# Nanobody recognition of a tetratricopeptide repeat protein

The target was a tetratricopeptide repeat protein from Reichenbachiella sp., or possibly one domain of it.

Target sequence: KGEYLQAIETFKSGPQSEMTPVYQAMCYLKTDQVNKAIEHLNEALGSSHLIVNQTAEWYLALAYLKENKVNKAQGLLKKITTEKQLYYKQALEILNKIS

Starting nanobody (both chains numbered sequentially): QVQLQESGGGLVQAGGSLRLSCAASGSISNIYIMGWYRQAPGKQRELVAHSISEGEIYYADSVKGRFTISRDNAKNTVYLQMNSLKPEDTAVYYCNAVVPVSSGRYERYWGQGTQVTVSS

Co-folded model of the target and the binder:
Amino acid sequence: KGEYLQAIETFKSGPQSEMTPVYQAMCYLKTDQVNKAIEHLNEALGSSHLIVNQTAEWYLALAYLKENKVNKAQGLLKKITTEKQLYYKQALEILNKIS
Amino acid sequence: QVQLQESGGGLVQAGGSLRLSCAASGSISNIYIMGWYRQAPGKQRELVAHSISEGEIYYADSVKGRFTISRDNAKNTVYLQMNSLKPEDTAVYYCNAVVPVSSGRYERYWGQGTQVTVSS
């Protein structure tokens, strides 16, 4: 819960229309509609704003974990960590737990 | 700066196959996302499939299992193999590329579209 509040705070500095799919995905994840969340997170990828892309990749990794698609989640978490993206510390923590 | 050229559209019977191609040219050093959107008459453009640079692939539920996206990074080309086509797949298909242009910024480029028509 605190993680998606942090994502909302980060998006306050970005363009509003590009944040809409991320907000939708966060709601879908909260209500266990993981496939819909993945759909909207993929729609958010390709934003002109790096922070939107980084937040979308982070929540996409979390969505894959929720579906037990560990290999897909690890690929994204490794990218997030290696690039020291916005959520890199949280990504590293998860990578350590699932390795 | 980046130009996208689609090919491969056409008319096909339901159950048939088509392969779309999209080549990117211009000032390209690294393409983050290449993919396909489609727009049917009277509907909004929708994401069909895309491939991101670390190899993650996404398909819309309506095409999963029937369409396959592939990407040739050496040629900056993306392909969409469309099998088991249905009349509901009828749309203009647009190639899309997302390219980093500066720190913290991406640009999204679109092709002109190629018509796919599936007859029953």
């Amino acid at each position: 819960k605190g993680e998606y509040l942090q994502a909302i705070e980060t998006f306050k500095s970005g363009p509003q229309s590009e944040m809409t799919p991320v907000y939708q995905a966060m709601c879908y994840l909260k209500t266990d509609q993981v496939n819909k969340a993945i759909e909207h997170l993929n729609e958010a990828l390709g934003s002109s704003h790096l922070i939107v892309n980084q937040t979308a990749e982070w929540y996409l990794a979390l969505a894959y974990l929720k579906e037990n698609k560990v290999n897909k989640a690890q690929g994204l978490l490794k990218k997030i960590t290696t690039e020291k993206q916005l959520y890199y510390k949280q990504a590293l923590e998860i990578l350590n737990k699932i390795s | 700066q980046v130009q996208l050229q689609e090919s491969g559209g056409g008319l096909v019977q339901a159950g048939g196959s088509l392969r779309l191609s999209c080549a990117a040219s211009g000032s390209i050093s690294n393409i983050y996302i290449m993919g396909w959107y489609r727009q049917a008459p009277g509907k909004q453009r929708e994401l069909v499939a895309h491939s991101i640079s670390e190899g993650e692939i996404y398909y819309a539920d309506s095409v999963k299992g029937r369409f396959t996206i592939s990407r040739d990074n050496a040629k900056n080309t993306v392909y969409l193999q469309m099998n088991s086509l249905k009349p509901e797949d009828t749309a203009v298909y647009y190639c899309n590329a997302v390219v980093p242009v500066s720190s913290g910024r991406y640009e999204r480029y679109w092709g002109q579209g190629t018509q796919v028509t599936v007859s029953s």

All structures and outcomes below were computed, and none has been checked by experiment.

## 1. R108Q

Predicted binding fell sharply with R108Q. In the starting design, the binder's R108, in CDR3, hydrogen-bonded to the backbone of target L45 and lay against G46 in the same loop. With glutamine, no reliable pose emerged. Glutamine can donate hydrogen bonds, but it is shorter and uncharged, and may have been unable to reach that backbone.

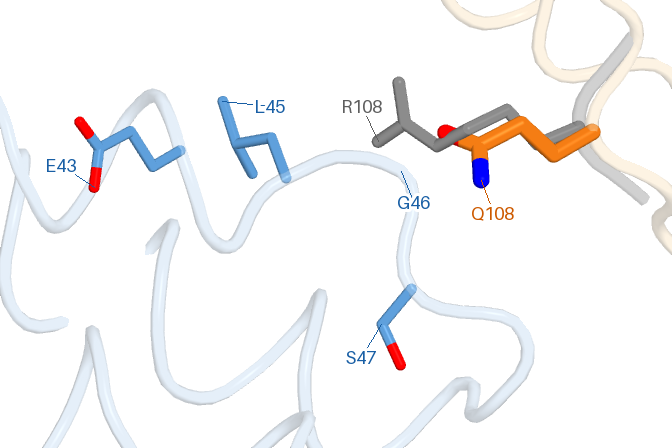
R108Q laid onto the earlier pose near target L45 and G46, with the old side chain gray, the new one orange and target residues blue. The close-ups each come from a single predicted structure, whose polar contacts are dashed; the discussion ignores those that don't recur across predictions.

## 2. Y106W

Y106W left the nanobody a much weaker binder in the prediction. Y106, also in CDR3, made a main-chain hydrogen bond with target S48 and rested against L50 and N53. The tryptophan variant could not be placed with confidence. Its larger ring system may have fitted poorly where the two backbones came close together.

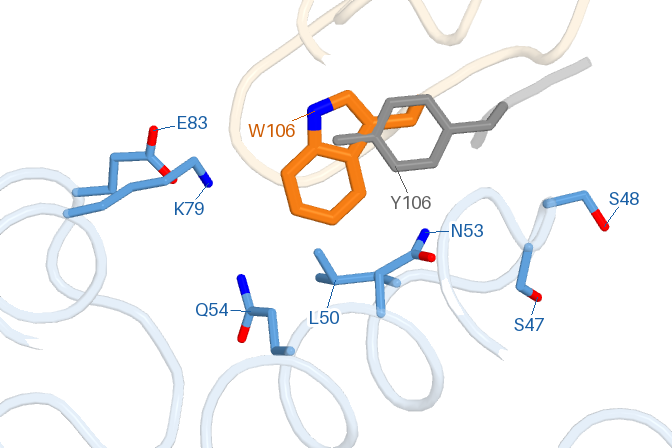
Y106W beside target S48, L50 and N53.

## 3. I33E

Relative to the running best, still the starting design, I33E was predicted to be highly detrimental. The binder's I33, in CDR1, made a hydrophobic contact with target L45, and the glutamate variant had no dependable binding mode. Burying a carboxylate against leucine costs hydration without supplying a polar partner, which probably explains the loss.

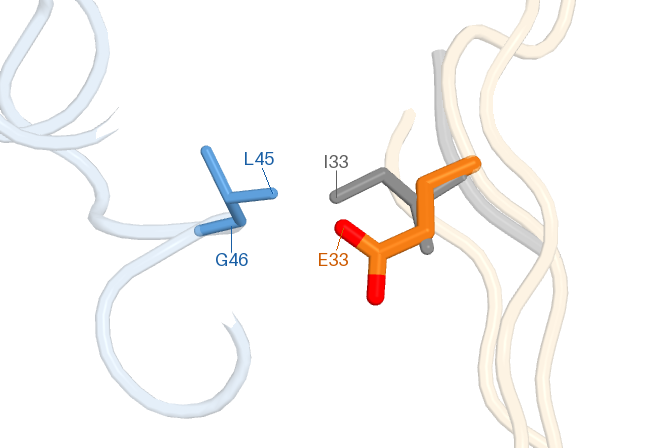
I33E laid onto the earlier pose beside target L45 and G46.

## 4. Y106R

The Y106R variant roughly kept its predicted affinity. Arginine gave up tyrosine's contacts with target S48 and L50 but still touched N53, and it added a salt bridge to E57 and a hydrogen bond to the L45 backbone. It also came near the like-charged K79. Elsewhere, binder E56 lost its hydrogen bond to target Y64, and binder R108 its bond to L45. Gains and losses apparently cancelled, and the mutation was not retained.

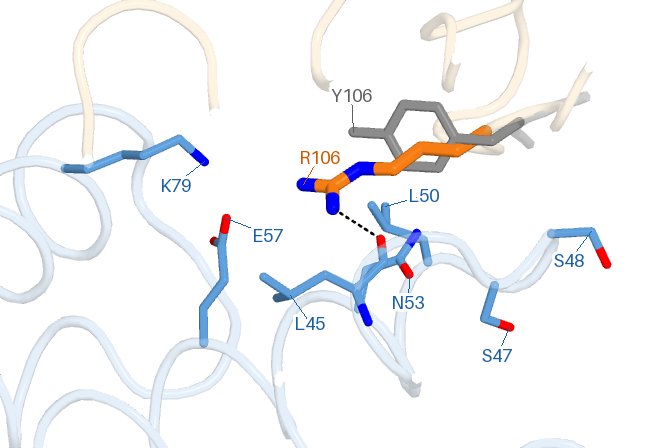
Y106R among target L45, S48, L50, N53, E57 and K79.

## 5. G104D

Predicted binding rose with G104D. The glycine, in CDR3, had only grazed target L50, whereas aspartate lay against it and formed a main-chain hydrogen bond with it. Since that bond did not involve the carboxylate, the benefit plausibly came from replacing flexible glycine with a residue that steadied the loop and offered some contact surface. This variant became the running best.

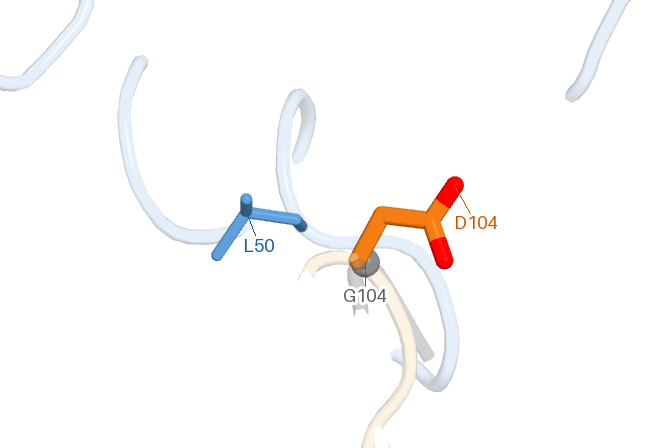
G104D beside target L50.

## 6. Y106V

Y106V made the modelled binder far weaker. In the running best, Y106 retained its main-chain bond to target S48 and its contact with L50, but with valine the pose became uncertain. A short, β-branched side chain may have supplied neither the reach of tyrosine nor the compensating polar contacts of arginine.

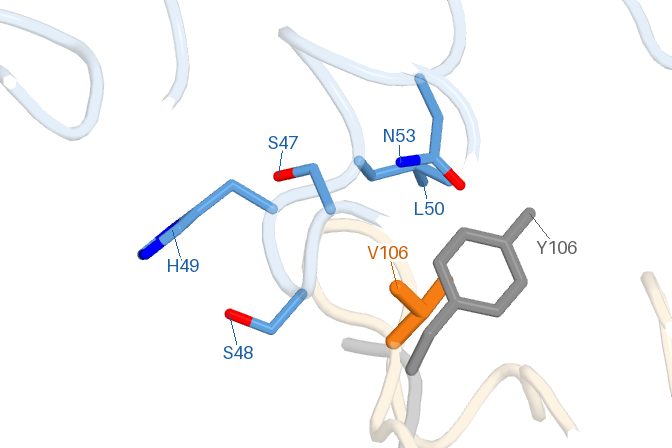
Y106V near target S48, H49, L50 and N53.

## 7. H50R

H50R was predicted to do considerable harm to binding. The binder's H50, in CDR2, hydrogen-bonded to target N42 and nestled against both N42 and L45. No trustworthy pose was found with arginine. The compact imidazole seemed suited to this partly polar, partly hydrophobic site, where a long cationic chain may have been hard to accommodate.

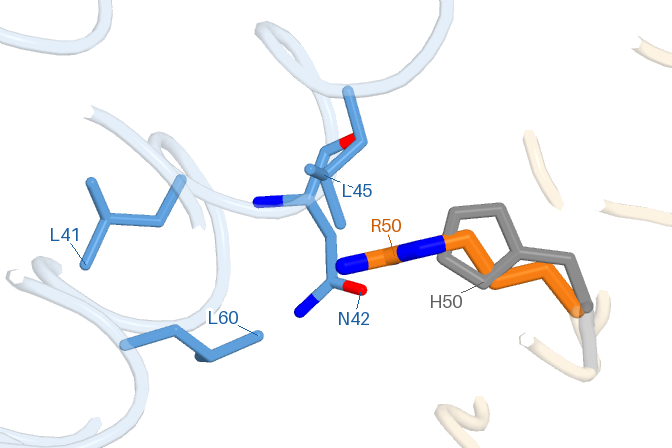
H50R laid onto the earlier pose near target L41, N42, L45 and L60.

## 8. I33H

The I33H variant lost much of its predicted affinity. Histidine replaced the CDR1 isoleucine that touched target L45, and the complex could no longer be modelled confidently. Together with I33E, this suggested that the leucine needed a nonpolar, aliphatic partner, and that even a largely neutral polar ring was a poor substitute.

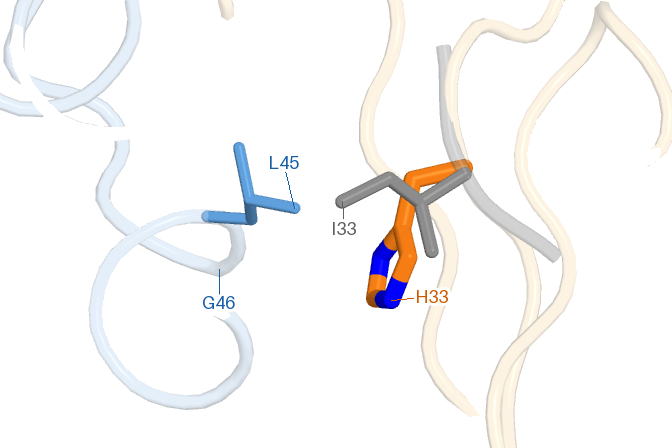
I33H beside target L45 and G46.

## 9. I52F

Computed binding dropped steeply with I52F. The binder's I52, in CDR2, was another side chain in contact with target L45, and the phenylalanine variant gave no convincing pose. Both residues are hydrophobic, so shape was the likelier problem: a rigid ring may not have fitted the space that isoleucine occupied.

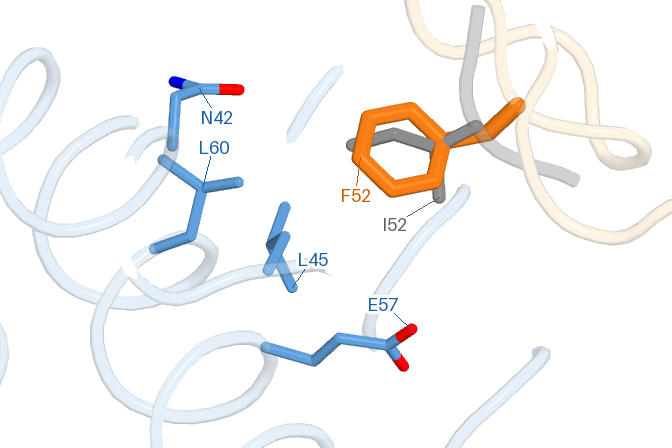
I52F laid onto the earlier pose near target N42, L45, E57 and L60.

## 10. D104T

D104T yielded a stronger predicted binder. Threonine preserved both the main-chain hydrogen bond and the contact with target L50. The only new feature, an approach of binder E54 to the like-charged target E83, did not explain the gain. A neutral, methyl-bearing side chain may simply have suited leucine better than a carboxylate did. T104 was carried forward in the running best.

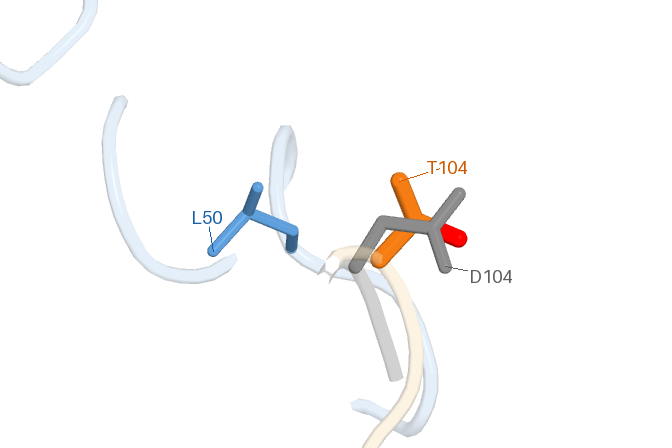
D104T beside target L50.

## 11. E54D

Against the running best, E54D was predicted to be very unfavorable. Binder E54, in CDR2, had lain against target K79 and near E83; the shorter aspartate made no stable contact. Binder Y32 also lost its packing against target N53 and E57, and binder E56 its hydrogen bond to Y64. The damage may therefore have reflected a wider shift of the interface as much as the missing methylene.

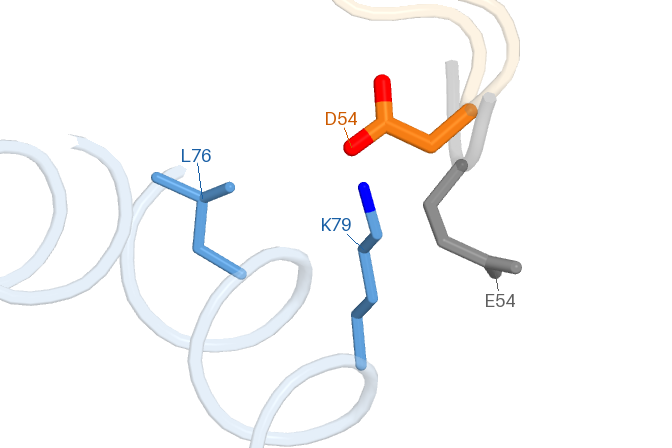
E54D near target L76 and K79.

## 12. Y32F

The Y32F variant suffered a large loss of predicted affinity. Binder Y32, in CDR1, lay against target N53 and E57 and hydrogen-bonded to E57. Phenylalanine kept the packing but lost the bond. Because the two residues differ only by a hydroxyl, the comparison pointed to that group as an important partner for the target's carboxylate.

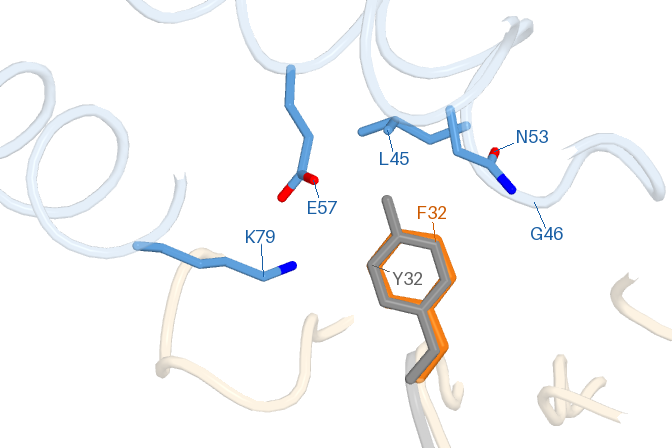
Y32F near target N53 and E57.

## 13. E56I

Predicted binding rose substantially with E56I. Binder E56, in CDR2, had contacted target Y64 and K72, with a hydrogen bond to the first and a salt bridge to the second. Isoleucine gave these up and settled against L76, while binder E54 moved away from both K79 and the like-charged E83. Exposed polar pairs compete with water, so covering a leucine, perhaps aided by less repulsion, may have been worth more. The running best now carried I56 and T104.

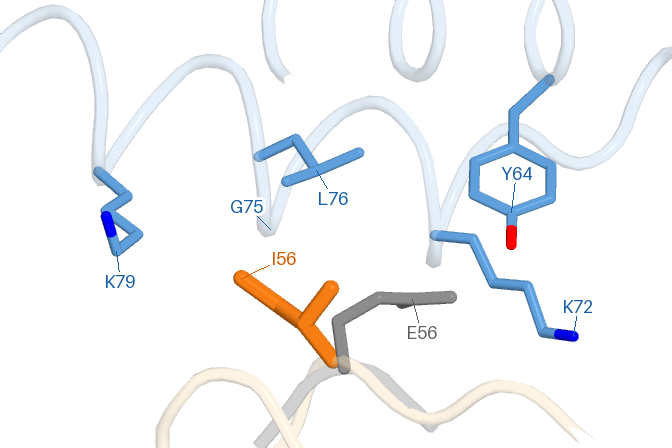
E56I among target Y64, K72, G75, L76 and K79.

## 14. Y32I

Y32I left a far weaker binder in the prediction. Isoleucine had neither the ring that rested against target N53 and E57 nor the hydroxyl that bonded to E57, and its variant lacked a well-defined pose. As with phenylalanine, hydrophobic bulk appeared insufficient for this polar stretch of helix.

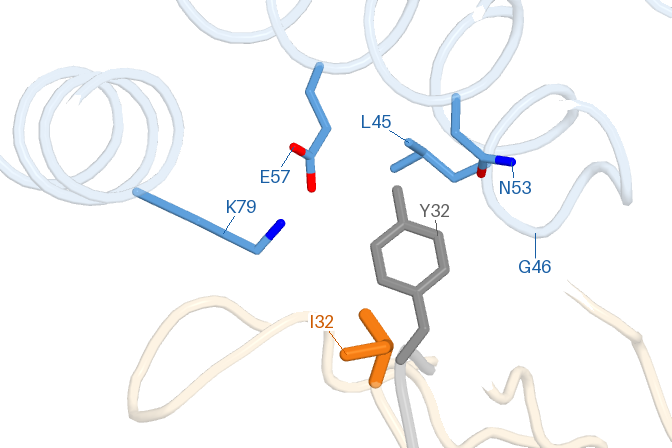
Y32I near target L45, N53 and E57.

## 15. R108V

R108V was expected to impair binding severely. In the running best, binder R108 hydrogen-bonded to the backbone of both target L45 and G46 and lay against G46. Valine, whose side chain cannot form such bonds, produced no reliable pose. Taken with R108Q, the result suggested that this loop required arginine's length and its guanidinium donors.

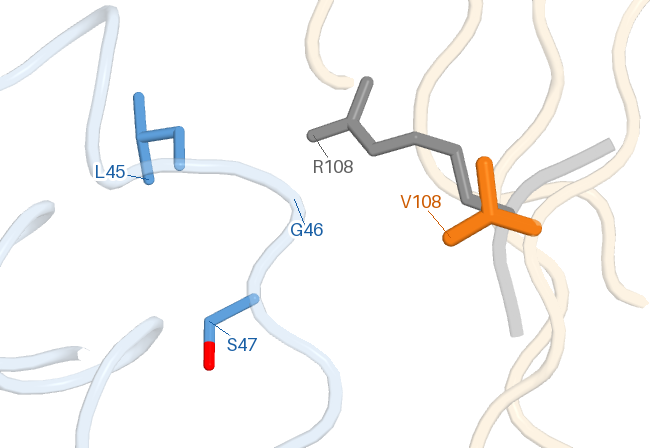
R108V laid onto the earlier pose near target L45, G46 and S47.

## 16. Y32W

The Y32W variant lost a great deal of predicted affinity. Tryptophan still touched target N53 and E57 and also reached L45, but it made no hydrogen bond to E57. Binder E54 and I56 gained contacts with target K79 and K72, respectively. In CDR3, however, T104 lost its main-chain bond to L50, and R105 lost its bond to the S48 backbone and its contact with H49. The added packing apparently could not offset the missing hydrogen bonds.

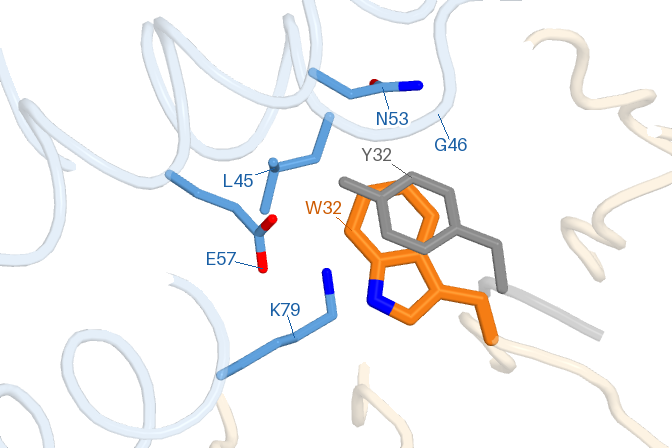
Y32W near target L45, N53 and E57.

## 17. Y106S

Predicted binding went down with Y106S. Serine preserved the main-chain hydrogen bond with target S48 but lost tyrosine's packing against S48 and L50. The decline was smaller than those seen earlier with tryptophan or valine. A small, unbranched residue thus seemed compatible with the backbone pairing, although the ring evidently added useful contact.

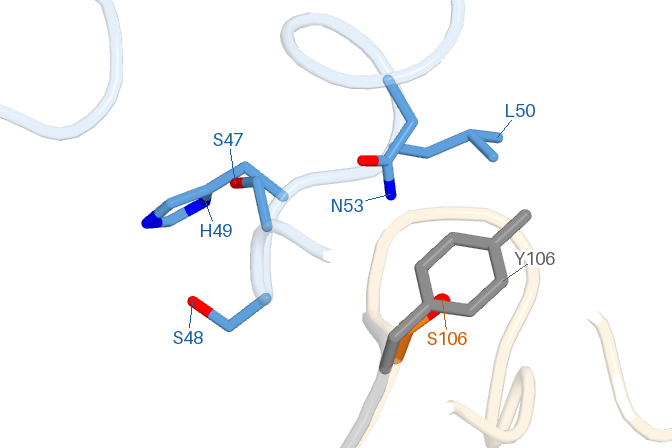
Y106S near target S48, H49 and L50.

## The resulting design

The best design overall was the variant from trial 13, E56I/G104T relative to the start, with T104 reached by way of aspartate. It had a confidently modelled interface and was predicted to bind far better than the starting nanobody.

Final sequence: QVQLQESGGGLVQAGGSLRLSCAASGSISNIYIMGWYRQAPGKQRELVAHSISEGIIYYADSVKGRFTISRDNAKNTVYLQMNSLKPEDTAVYYCNAVVPVSSTRYERYWGQGTQVTVSS

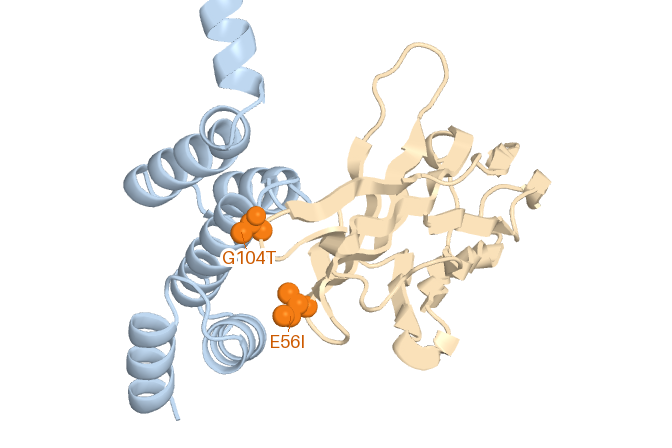
The final complex, with the target pale blue, the binder pale orange and the side chains changed by E56I/G104T as orange spheres.

## What the target wants from a binder

The predictions favored close recognition of the target's L45–L50 loop. Target L45 was met by binder I33, I52 and H50, the last also hydrogen-bonding to N42. The models preferred isoleucine to a polar residue at 33 or an aromatic one at 52, and histidine to arginine at 50. Binder L47 and Y58 against the helix bearing N42, and V98 against G46, completed this surface but were never varied.

CDR3 supplied the hydrogen bonds to the loop's backbone. Arginine was favored at binder position 108, facing L45 and G46, and threonine over aspartate or glycine at 104, facing L50. Binder R105, also unvaried, engaged S48 and H49. At 106, tyrosine paired with S48 and covered L50; arginine did about as well through different contacts, while tryptophan, valine and serine were disfavored.

On the flanking helices, the predictions favored tyrosine at binder position 32, with its hydroxyl directed at target E57, and isoleucine at 56 against L76, even at the price of a salt bridge. Glutamate was preferred to aspartate at 54, although it made no steady contact in the final design. Overall, the models argued against placing charge beside the target's leucines, enlarging side chains that already fitted, and removing the hydrogen-bond donors at binder positions 32 and 108.